# Side-chain changes in a minibinder for a Marinobacter DUF3846 protein

The target is a DUF3846 domain-containing protein from Marinobacter.

Target sequence: MTNPERTAILIDPAKRTVTEVPYDGTSARFKELTGSERMEATPVINAGPGGRLDEEGFYIEGENLFEGYQYDDSILYDGDALFEHFSFFRFPLYPELVAGPVLIAGVDQDGKSCAPGITAADLQKHITWLGMSPA

Starting minibinder: PDFSPPKRRLSAQALEAQRRRERVEALETLVELLDDLLALMDRFINGDPTDKLLARIEKKYEAVKAYVDRVEAAQAQ

In silico complex, binder last:
Amino acid sequence: MTNPERTAILIDPAKRTVTEVPYDGTSARFKELTGSERMEATPVINAGPGGRLDEEGFYIEGENLFEGYQYDDSILYDGDALFEHFSFFRFPLYPELVAGPVLIAGVDQDGKSCAPGITAADLQKHITWLGMSPA
Amino acid sequence: PDFSPPKRRLSAQALEAQRRRERVEALETLVELLDDLLALMDRFINGDPTDKLLARIEKKYEAVKAYVDRVEAAQAQ
């Protein structure tokens, strides 16, 4: 049985690119791919702006704006990116504007990182790039 | 004569148009950041004002300030 390389989707608003990249599920690889100093995770939320918040301030899924996407994928990001990155994007998998580069990754039944439930090509069709180019 | 085409220089009008587009993009981005902040504030005011939600509001507020500073620095160049 061939064990294909595990992948994630890298969204890089400074370069305005969406690419599938090899990803082993580690914070070290995330930091290498994004240049970030820390990694946090939040679930994908297939809802537009104005999604509801839970008691901890995380969005709860509202109206589904990205048809057919029902996977429990995650957004891997740097929590300080809003202070350090001035290139942003908006997409249907999170209700707020996202700063700096992130990974989109899935989780398999063994709890290991795997490809998310959407392709980079499909995701790119729904991204709005915002902000300033890095200096 | 020049045996390779010279790099095209932007006219004063083209440079002004480019700067206007950059200013509009910066303002559009600021509006999006403010919309996100206001959504969190609406949740806090009209809903469950938890400490975690307050921390998220404060973080977003500081991010807005950082972005304004970045835009102002870019305009001073």

All structures and binding effects described here are computer predictions, not measurements.

## Thr29 to Asp

Changing the binder's Thr29 to Asp is predicted to be damaging. In the starting design, which serves as the baseline, this threonine on the first helix rests against the target's Phe88 and Gly131 and forms a hydrogen bond with the Gly131 backbone.

The Asp design yields no reliable structure of the complex, so the explanation is an inference. A carboxylate is costly to remove from water, and the side of a phenylalanine ring probably offers it too little in return. Thr29 stays.

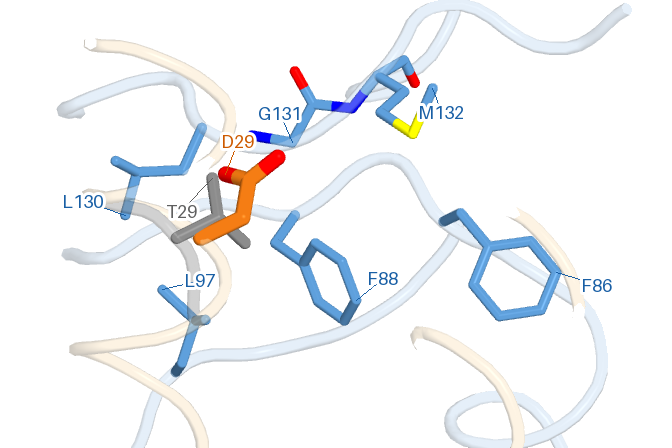
Thr29 to Asp near target Phe88, Leu130 and Gly131, with the variant overlaid on the earlier design's pose, the old side chain in gray, the new one in orange and target residues in blue. In every panel, a dashed line is a polar contact in that particular model; a bond that most other predictions lack is treated as absent in the text.

## Arg56 to Val

With Arg56 changed to Val, the design ranks about level with the baseline. From the binder's second helix, the arginine forms a salt bridge with the target's Glu96 and a hydrogen bond with the backbone of its Gly57.

Valine's side chain can do neither, and the new complex is too uncertain to show whether anything compensates. The arginine may add less than its contacts suggest, as often happens when polar groups can be satisfied equally well by water. The baseline keeps Arg56.

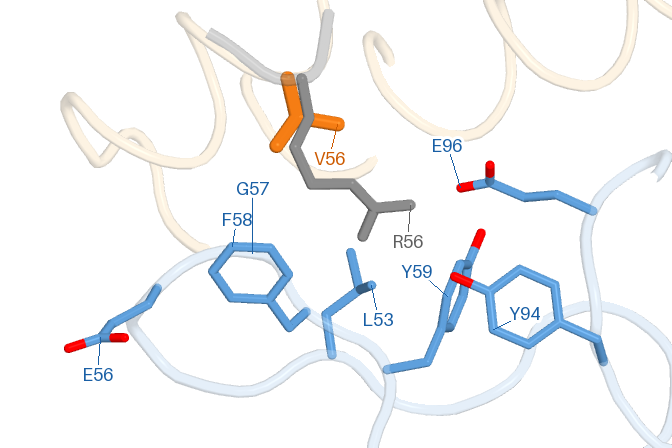
Arg56 to Val, with target residues including Gly57, Tyr94 and Glu96.

## Glu62 to Ser

The change of Glu62 to Ser, also on the binder's second helix, is predicted to be tolerated, with no real gain or loss. Glu62 lies against the target's Phe83, with no salt bridge or hydrogen bond across the interface.

Serine is much shorter and might not reach the ring, although no dependable pose is available to check this. The level result suggests that the glutamate's packing contributes little. The change is not carried forward.

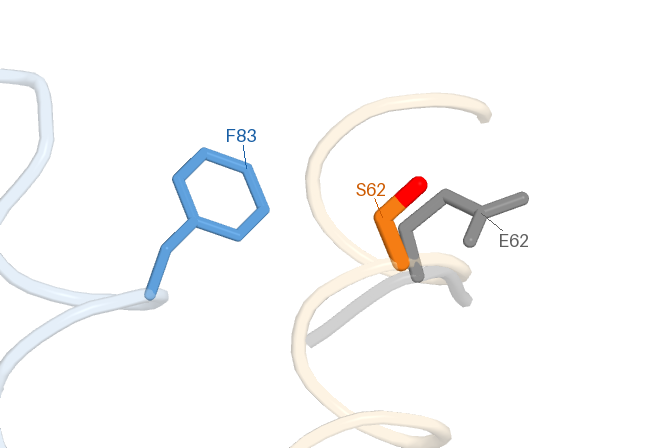
Glu62 to Ser beside target Phe83.

## Glu25 to Asp

Shortening Glu25 to Asp gives a design that is expected to be a stronger binder. On the binder's first helix, Glu25 forms a salt bridge with the target's Arg16. Aspartate keeps the charge but gives up that pairing, and only grazes the target's Gly131.

Other contacts shift too. The binder's Arg70 gains hydrogen bonds to the backbone of the target's Phe83 and His85, and the binder's Glu32 gains a backbone hydrogen bond with the target's Arg90. Meanwhile, binder residues Thr29, Leu33 and Tyr67 lose their packing against target residues Gly131, Phe88 and Phe86, respectively. The aspartate's own contact does not explain the gain, which may reflect a different seating of this particular design. Asp25 enters the baseline.

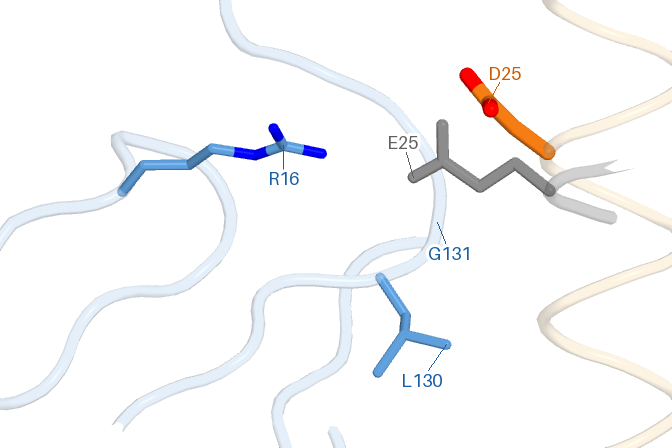
Glu25 to Asp, with target Arg16, Leu130 and Gly131.

## Thr29 to Tyr

A design with Thr29 changed to Tyr scores far below the baseline. The binder's threonine still touches the target's Phe88 and hydrogen-bonds to the backbone of its Gly131, whereas the tyrosine design cannot be placed on the target with confidence.

Aromatic rings often pack well together, but they need room. A likely reading is that the helix passes too close to the target here to accommodate so large a side chain. Together with the Asp result, this points to a site sensitive to both bulk and charge. Thr29 is retained.

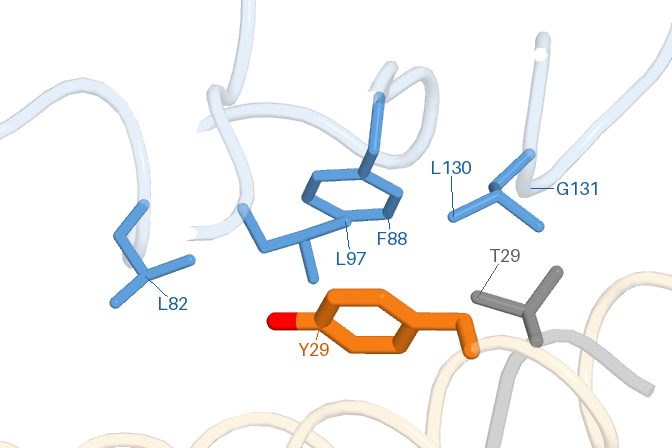
Thr29 to Tyr among target Leu82, Phe88, Leu97, Leu130 and Gly131.

## Val64 to Ile

Replacing Val64 with Ile on the binder's second helix is predicted to be advantageous. Neither side chain makes a lasting contact with the target. Elsewhere, the binder's Glu32 loses its backbone hydrogen bond with the target's Arg90 and its packing on Leu97, and the binder's Arg56 lets go of the target's Gly57 backbone.

These contacts do not account for the improvement. One possibility is that the extra carbon improves packing within the binder and steadies the helices that face the target. Ile64 joins Asp25 in the baseline.

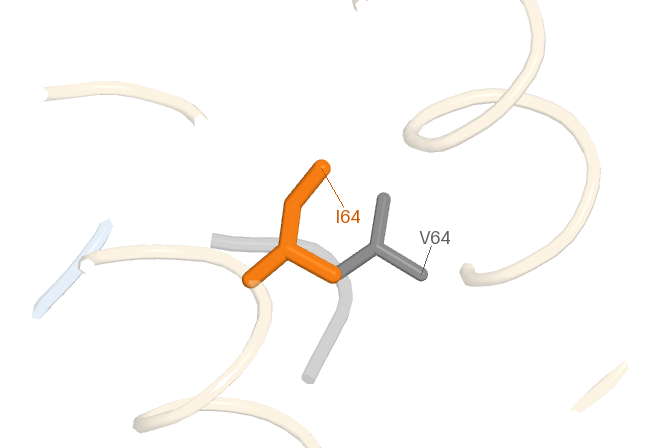
Val64 to Ile, with no target residue near enough to be drawn.

## Asp36 to Glu

When Asp36 is lengthened to Glu, the design ranks much lower. This aspartate on the binder's first helix forms a salt bridge with the target's Arg90, lies against its Glu96 and accepts a hydrogen bond from the backbone of its Leu97.

No trustworthy pose emerges for the Glu design. Since the charge is unchanged, the likely problem is geometry: a carboxylate that serves both an arginine and a backbone amide has little freedom in where it sits, and an added methylene may make that position harder to adopt. The baseline keeps Asp36.

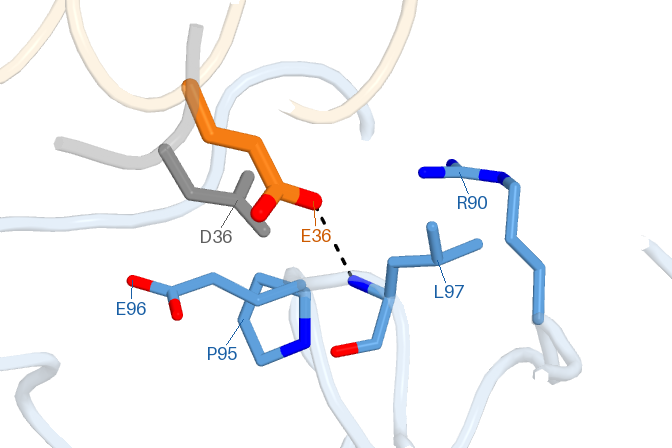
Asp36 to Glu, with target Arg90, Pro95, Glu96 and Leu97.

## Thr29 to Val

Changing Thr29 to Val produces what is expected to be a much stronger binder. Valine has almost the same shape as threonine, with a methyl group in place of the hydroxyl. The hydrogen bond to the target's Gly131 backbone disappears, but the binder's Val29 keeps the contact with the target's Phe88 and also nestles against its Leu130.

The site thus appears to be a small hydrophobic recess, where nonpolar packing is worth more than the hydrogen bond. That reading fits all the residues tried here: aspartate is charged, tyrosine is too large, threonine fits but is partly polar, and valine matches in both size and character. Val29 is carried forward with Asp25 and Ile64.

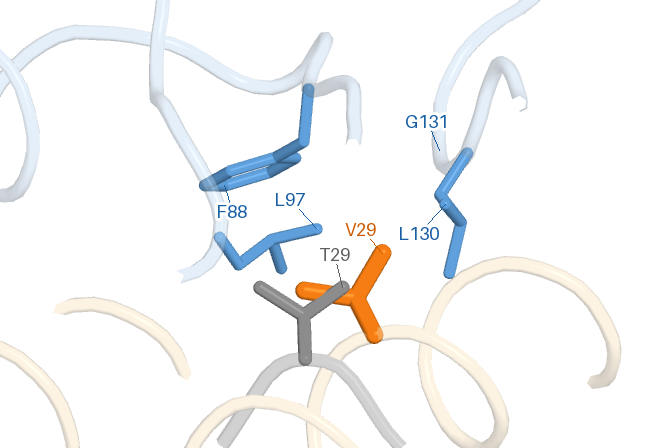
Thr29 to Val among target Phe88, Leu97, Leu130 and Gly131.

## Lys52 to Glu

Reversing a charge by changing Lys52 to Glu leaves the ranking essentially unchanged. In the baseline, this lysine near the start of the binder's second helix leans on the target's Glu56, though without the salt bridge it made in the starting design. The glutamate has no persistent contact with the target.

A negative charge near another might be expected to carry a penalty, but this position is probably peripheral enough for the side chain to turn toward water. Lys52 remains.

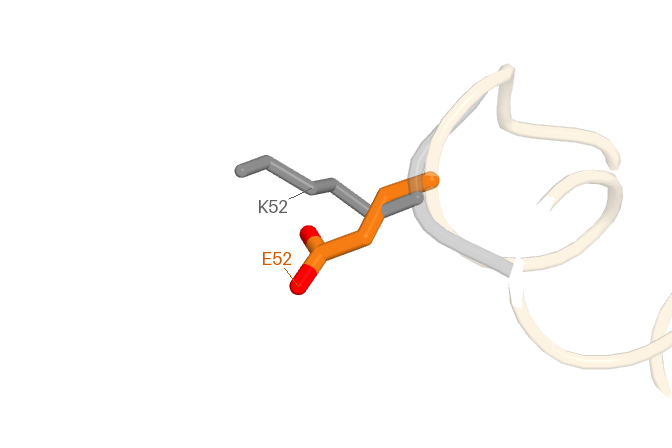
Lys52 to Glu, with the old binder overlaid on the new pose and no target residue near enough to be drawn.

## Asp36 to Thr

The change of Asp36 to Thr is predicted to be highly damaging. The binder's threonine still touches the target's Glu96, but it makes neither the salt bridge with Arg90 nor the hydrogen bond with the Leu97 backbone. The binder's Leu40 also loses contact with the target's Glu96.

Packing alone seems unable to replace the aspartate's polar interactions. Glutamate has the charge but a different length, while threonine is compact but neutral, so the position appears to need both short reach and a carboxylate. Asp36 stays.

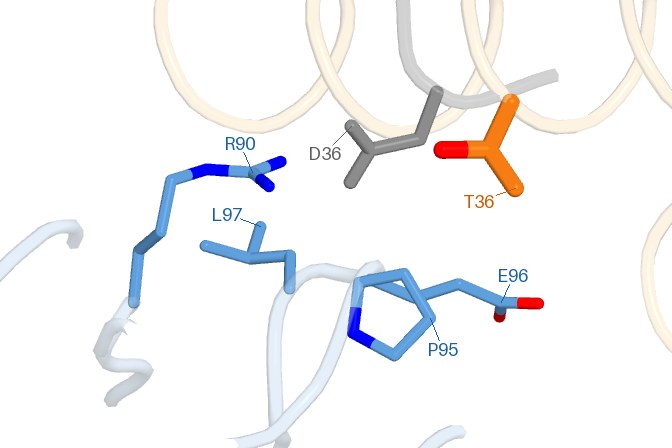
Asp36 to Thr beside target Arg90, Glu96 and Leu97.

## Glu32 to Arg

With Glu32 changed to Arg, the design is expected to be a far weaker binder. Glu32 sits one helical turn from Asp36 in the binder and shares its salt-bridge partner, the target's Arg90. It also lies against the target's Leu130.

The Arg design has no reliable modelled pose, but the chemistry suggests a cause: the change removes a partner of Arg90 and puts a large positive group beside it. Unlike position 52, this site seems to depend strongly on the sign of its charge. Glu32 is kept.

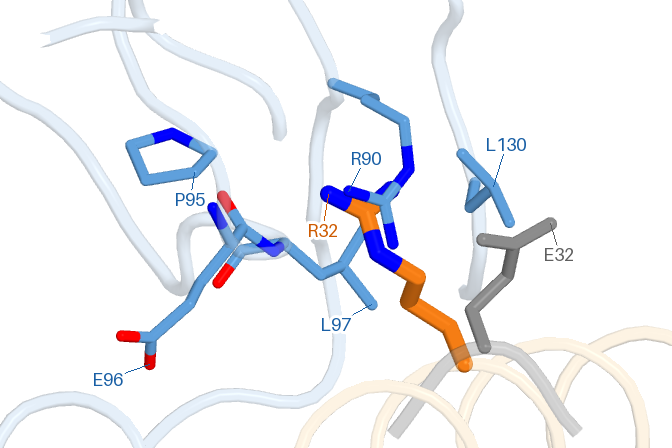
Glu32 to Arg near target Arg90, Leu97 and Leu130, with the variant overlaid on the earlier design's pose.

## Lys59 to Pro

The design carrying Lys59 to Pro scores below the baseline. On the binder's second helix, Lys59 hydrogen-bonds to the target's Gly79 backbone, forms a salt bridge with its Asp80 and lies along its Phe83. Proline keeps only a faint touch on Phe83.

The first helix adjusts as well. Its Glu32 regains the backbone hydrogen bond with the target's Arg90 and the contact with Leu97, its Leu40 moves from the target's Glu96 to Leu53, and its Leu33 leaves the target's Leu82. Proline lacks a backbone NH and tends to distort a helix, so the decline could come from strain, from the lost lysine contacts, or from both. The baseline retains Lys59.

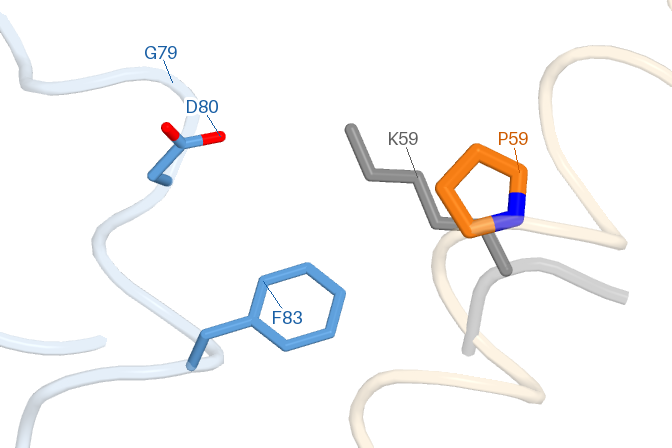
Lys59 to Pro, with target Gly79, Asp80 and Phe83.

## Asp36 to Glu, with Val29 present

Applied to the baseline that now contains Val29, Asp36 to Glu again ranks far lower. This time a pose is available, and the binder's Glu36 preserves the aspartate's interactions with the target's Arg90, Glu96 and Leu97. However, its carboxylate comes close to the like charge of Glu96. Nearby, the binder's Arg43 gains packing on the target's Leu53, and the binder's Leu40 loses touch with Glu96.

Repulsion and strain from the longer side chain are plausible causes. Repulsion may not be the whole explanation, since Asp36 was also close to that charge in the starting design. Keeping the same partners evidently does not guarantee an equally good predicted fit. Asp36 remains.

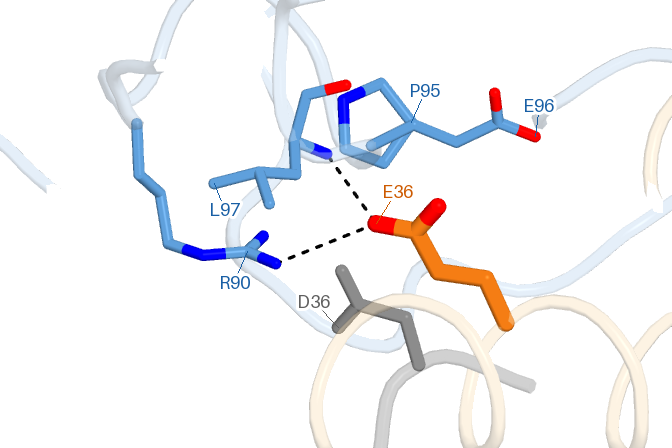
Asp36 to Glu alongside target Arg90, Pro95, Glu96 and Leu97.

## Asp25 to Glu

Changing Asp25 back to Glu is predicted to be tolerated, scoring about the same as the baseline. The binder's Asp25 now rests on the target's Gly131. Glutamate only brushes the target's Gly131, Met132 and Ser133, and the original salt bridge with Arg16 does not return. The contact between binder Leu40 and target Glu96 is lost here too, which suggests that it is not what drove the earlier declines.

The advantage of aspartate therefore seems to depend on the rest of the design, and may have faded once Ile64 and Val29 were present. The baseline keeps Asp25.

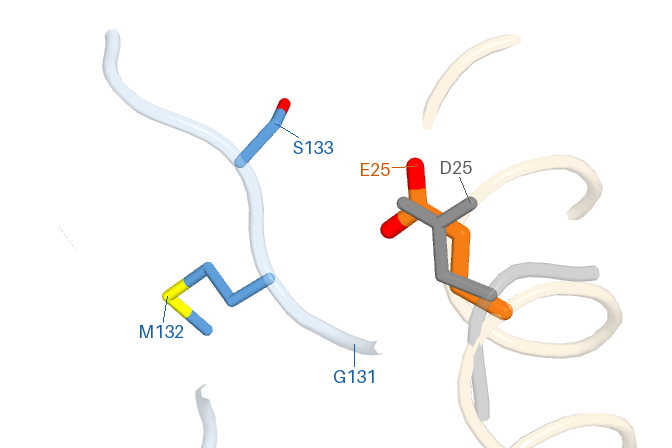
Asp25 to Glu, with target Gly131, Met132 and Ser133.

## Arg70 to Leu

Replacing Arg70 with Leu is predicted to be severely damaging. Late in the binder's second helix, Arg70 donates hydrogen bonds to the backbone of the target's Leu82, Phe83 and His85, and lies against its Glu84 and Phe86. Leucine retains only the Phe86 contact, and the binder's Leu40 again parts from the target's Glu96.

This stretch of the target is where a helix gives way to a loop. Backbone carbonyls at such a helix end are good partners for a positive guanidinium group, and leucine has no side-chain donors to offer them. The loss of this cap probably explains the result. Arg70 stays.

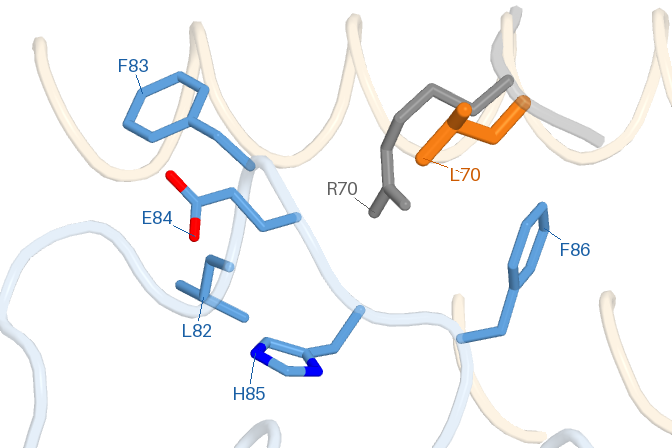
Arg70 to Leu, with target Leu82, Phe83, Glu84, His85 and Phe86.

## Asp51 to Pro

With Asp51 changed to Pro, the design scores on a par with the baseline. Neither residue has a steady contact with the target, and the only contact lost is that between binder Leu40 and target Glu96.

Position 51 begins the binder's second helix, where backbone NH groups are not needed for helical hydrogen bonds. That may be why proline is accommodated here but not at position 59, which lies within the helix and faces the target. The change is not adopted.

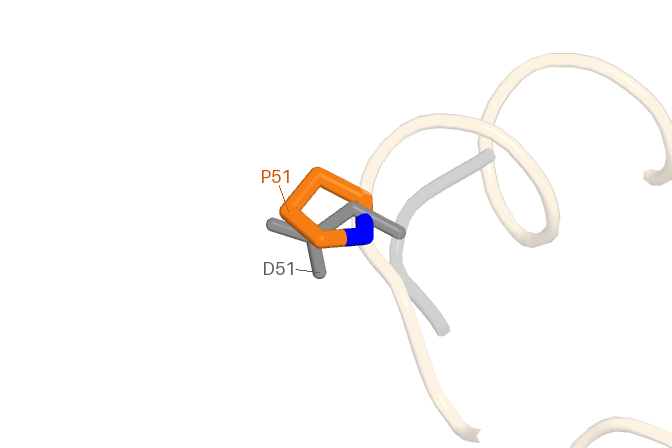
Asp51 to Pro, with no target residue close enough to be shown.

## The final design

The best design combines Glu25 to Asp, Val64 to Ile and Thr29 to Val. It ranks far higher than the starting design, and its interface is predicted with confidence.

Final sequence: PDFSPPKRRLSAQALEAQRRRERVDALEVLVELLDDLLALMDRFINGDPTDKLLARIEKKYEAIKAYVDRVEAAQAQ

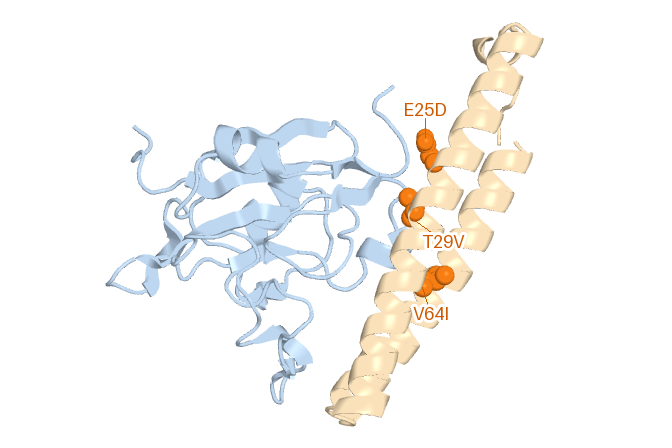
The whole final complex, with the target in pale blue, the binder in pale orange and the side chains that differ from the start as orange spheres.

## What this target wants from a binder

On the binder's first helix, the predictions favor a small nonpolar side chain at position 29, with valine fitting against the target's Phe88 and Leu130. They also favor acidic residues at 32 and 36 to meet the target's Arg90. Position 36 specifically prefers aspartate, which also engages the target's Leu97 backbone.

On the second helix, they favor Arg70 to cap the target backbone at Leu82, Phe83 and His85. Lys59 suits the target's Gly79 and Asp80, although it was compared only with proline. Ile64 is favored without touching the target. The binder's Leu33, Ala63, Ala66, Tyr67 and Val71 add modelled packing across the target's Leu82, Phe83, Phe86, Phe88 and Leu97, but their importance is untested.

Binder positions 51, 52, 56 and 62 tolerate the changes tried, and position 25 accepts either acidic residue in the final setting. The predictions argue against negative charge or a bulky ring at 29, positive charge at 32, a longer or neutral residue at 36, proline at 59, and a purely hydrophobic side chain at 70.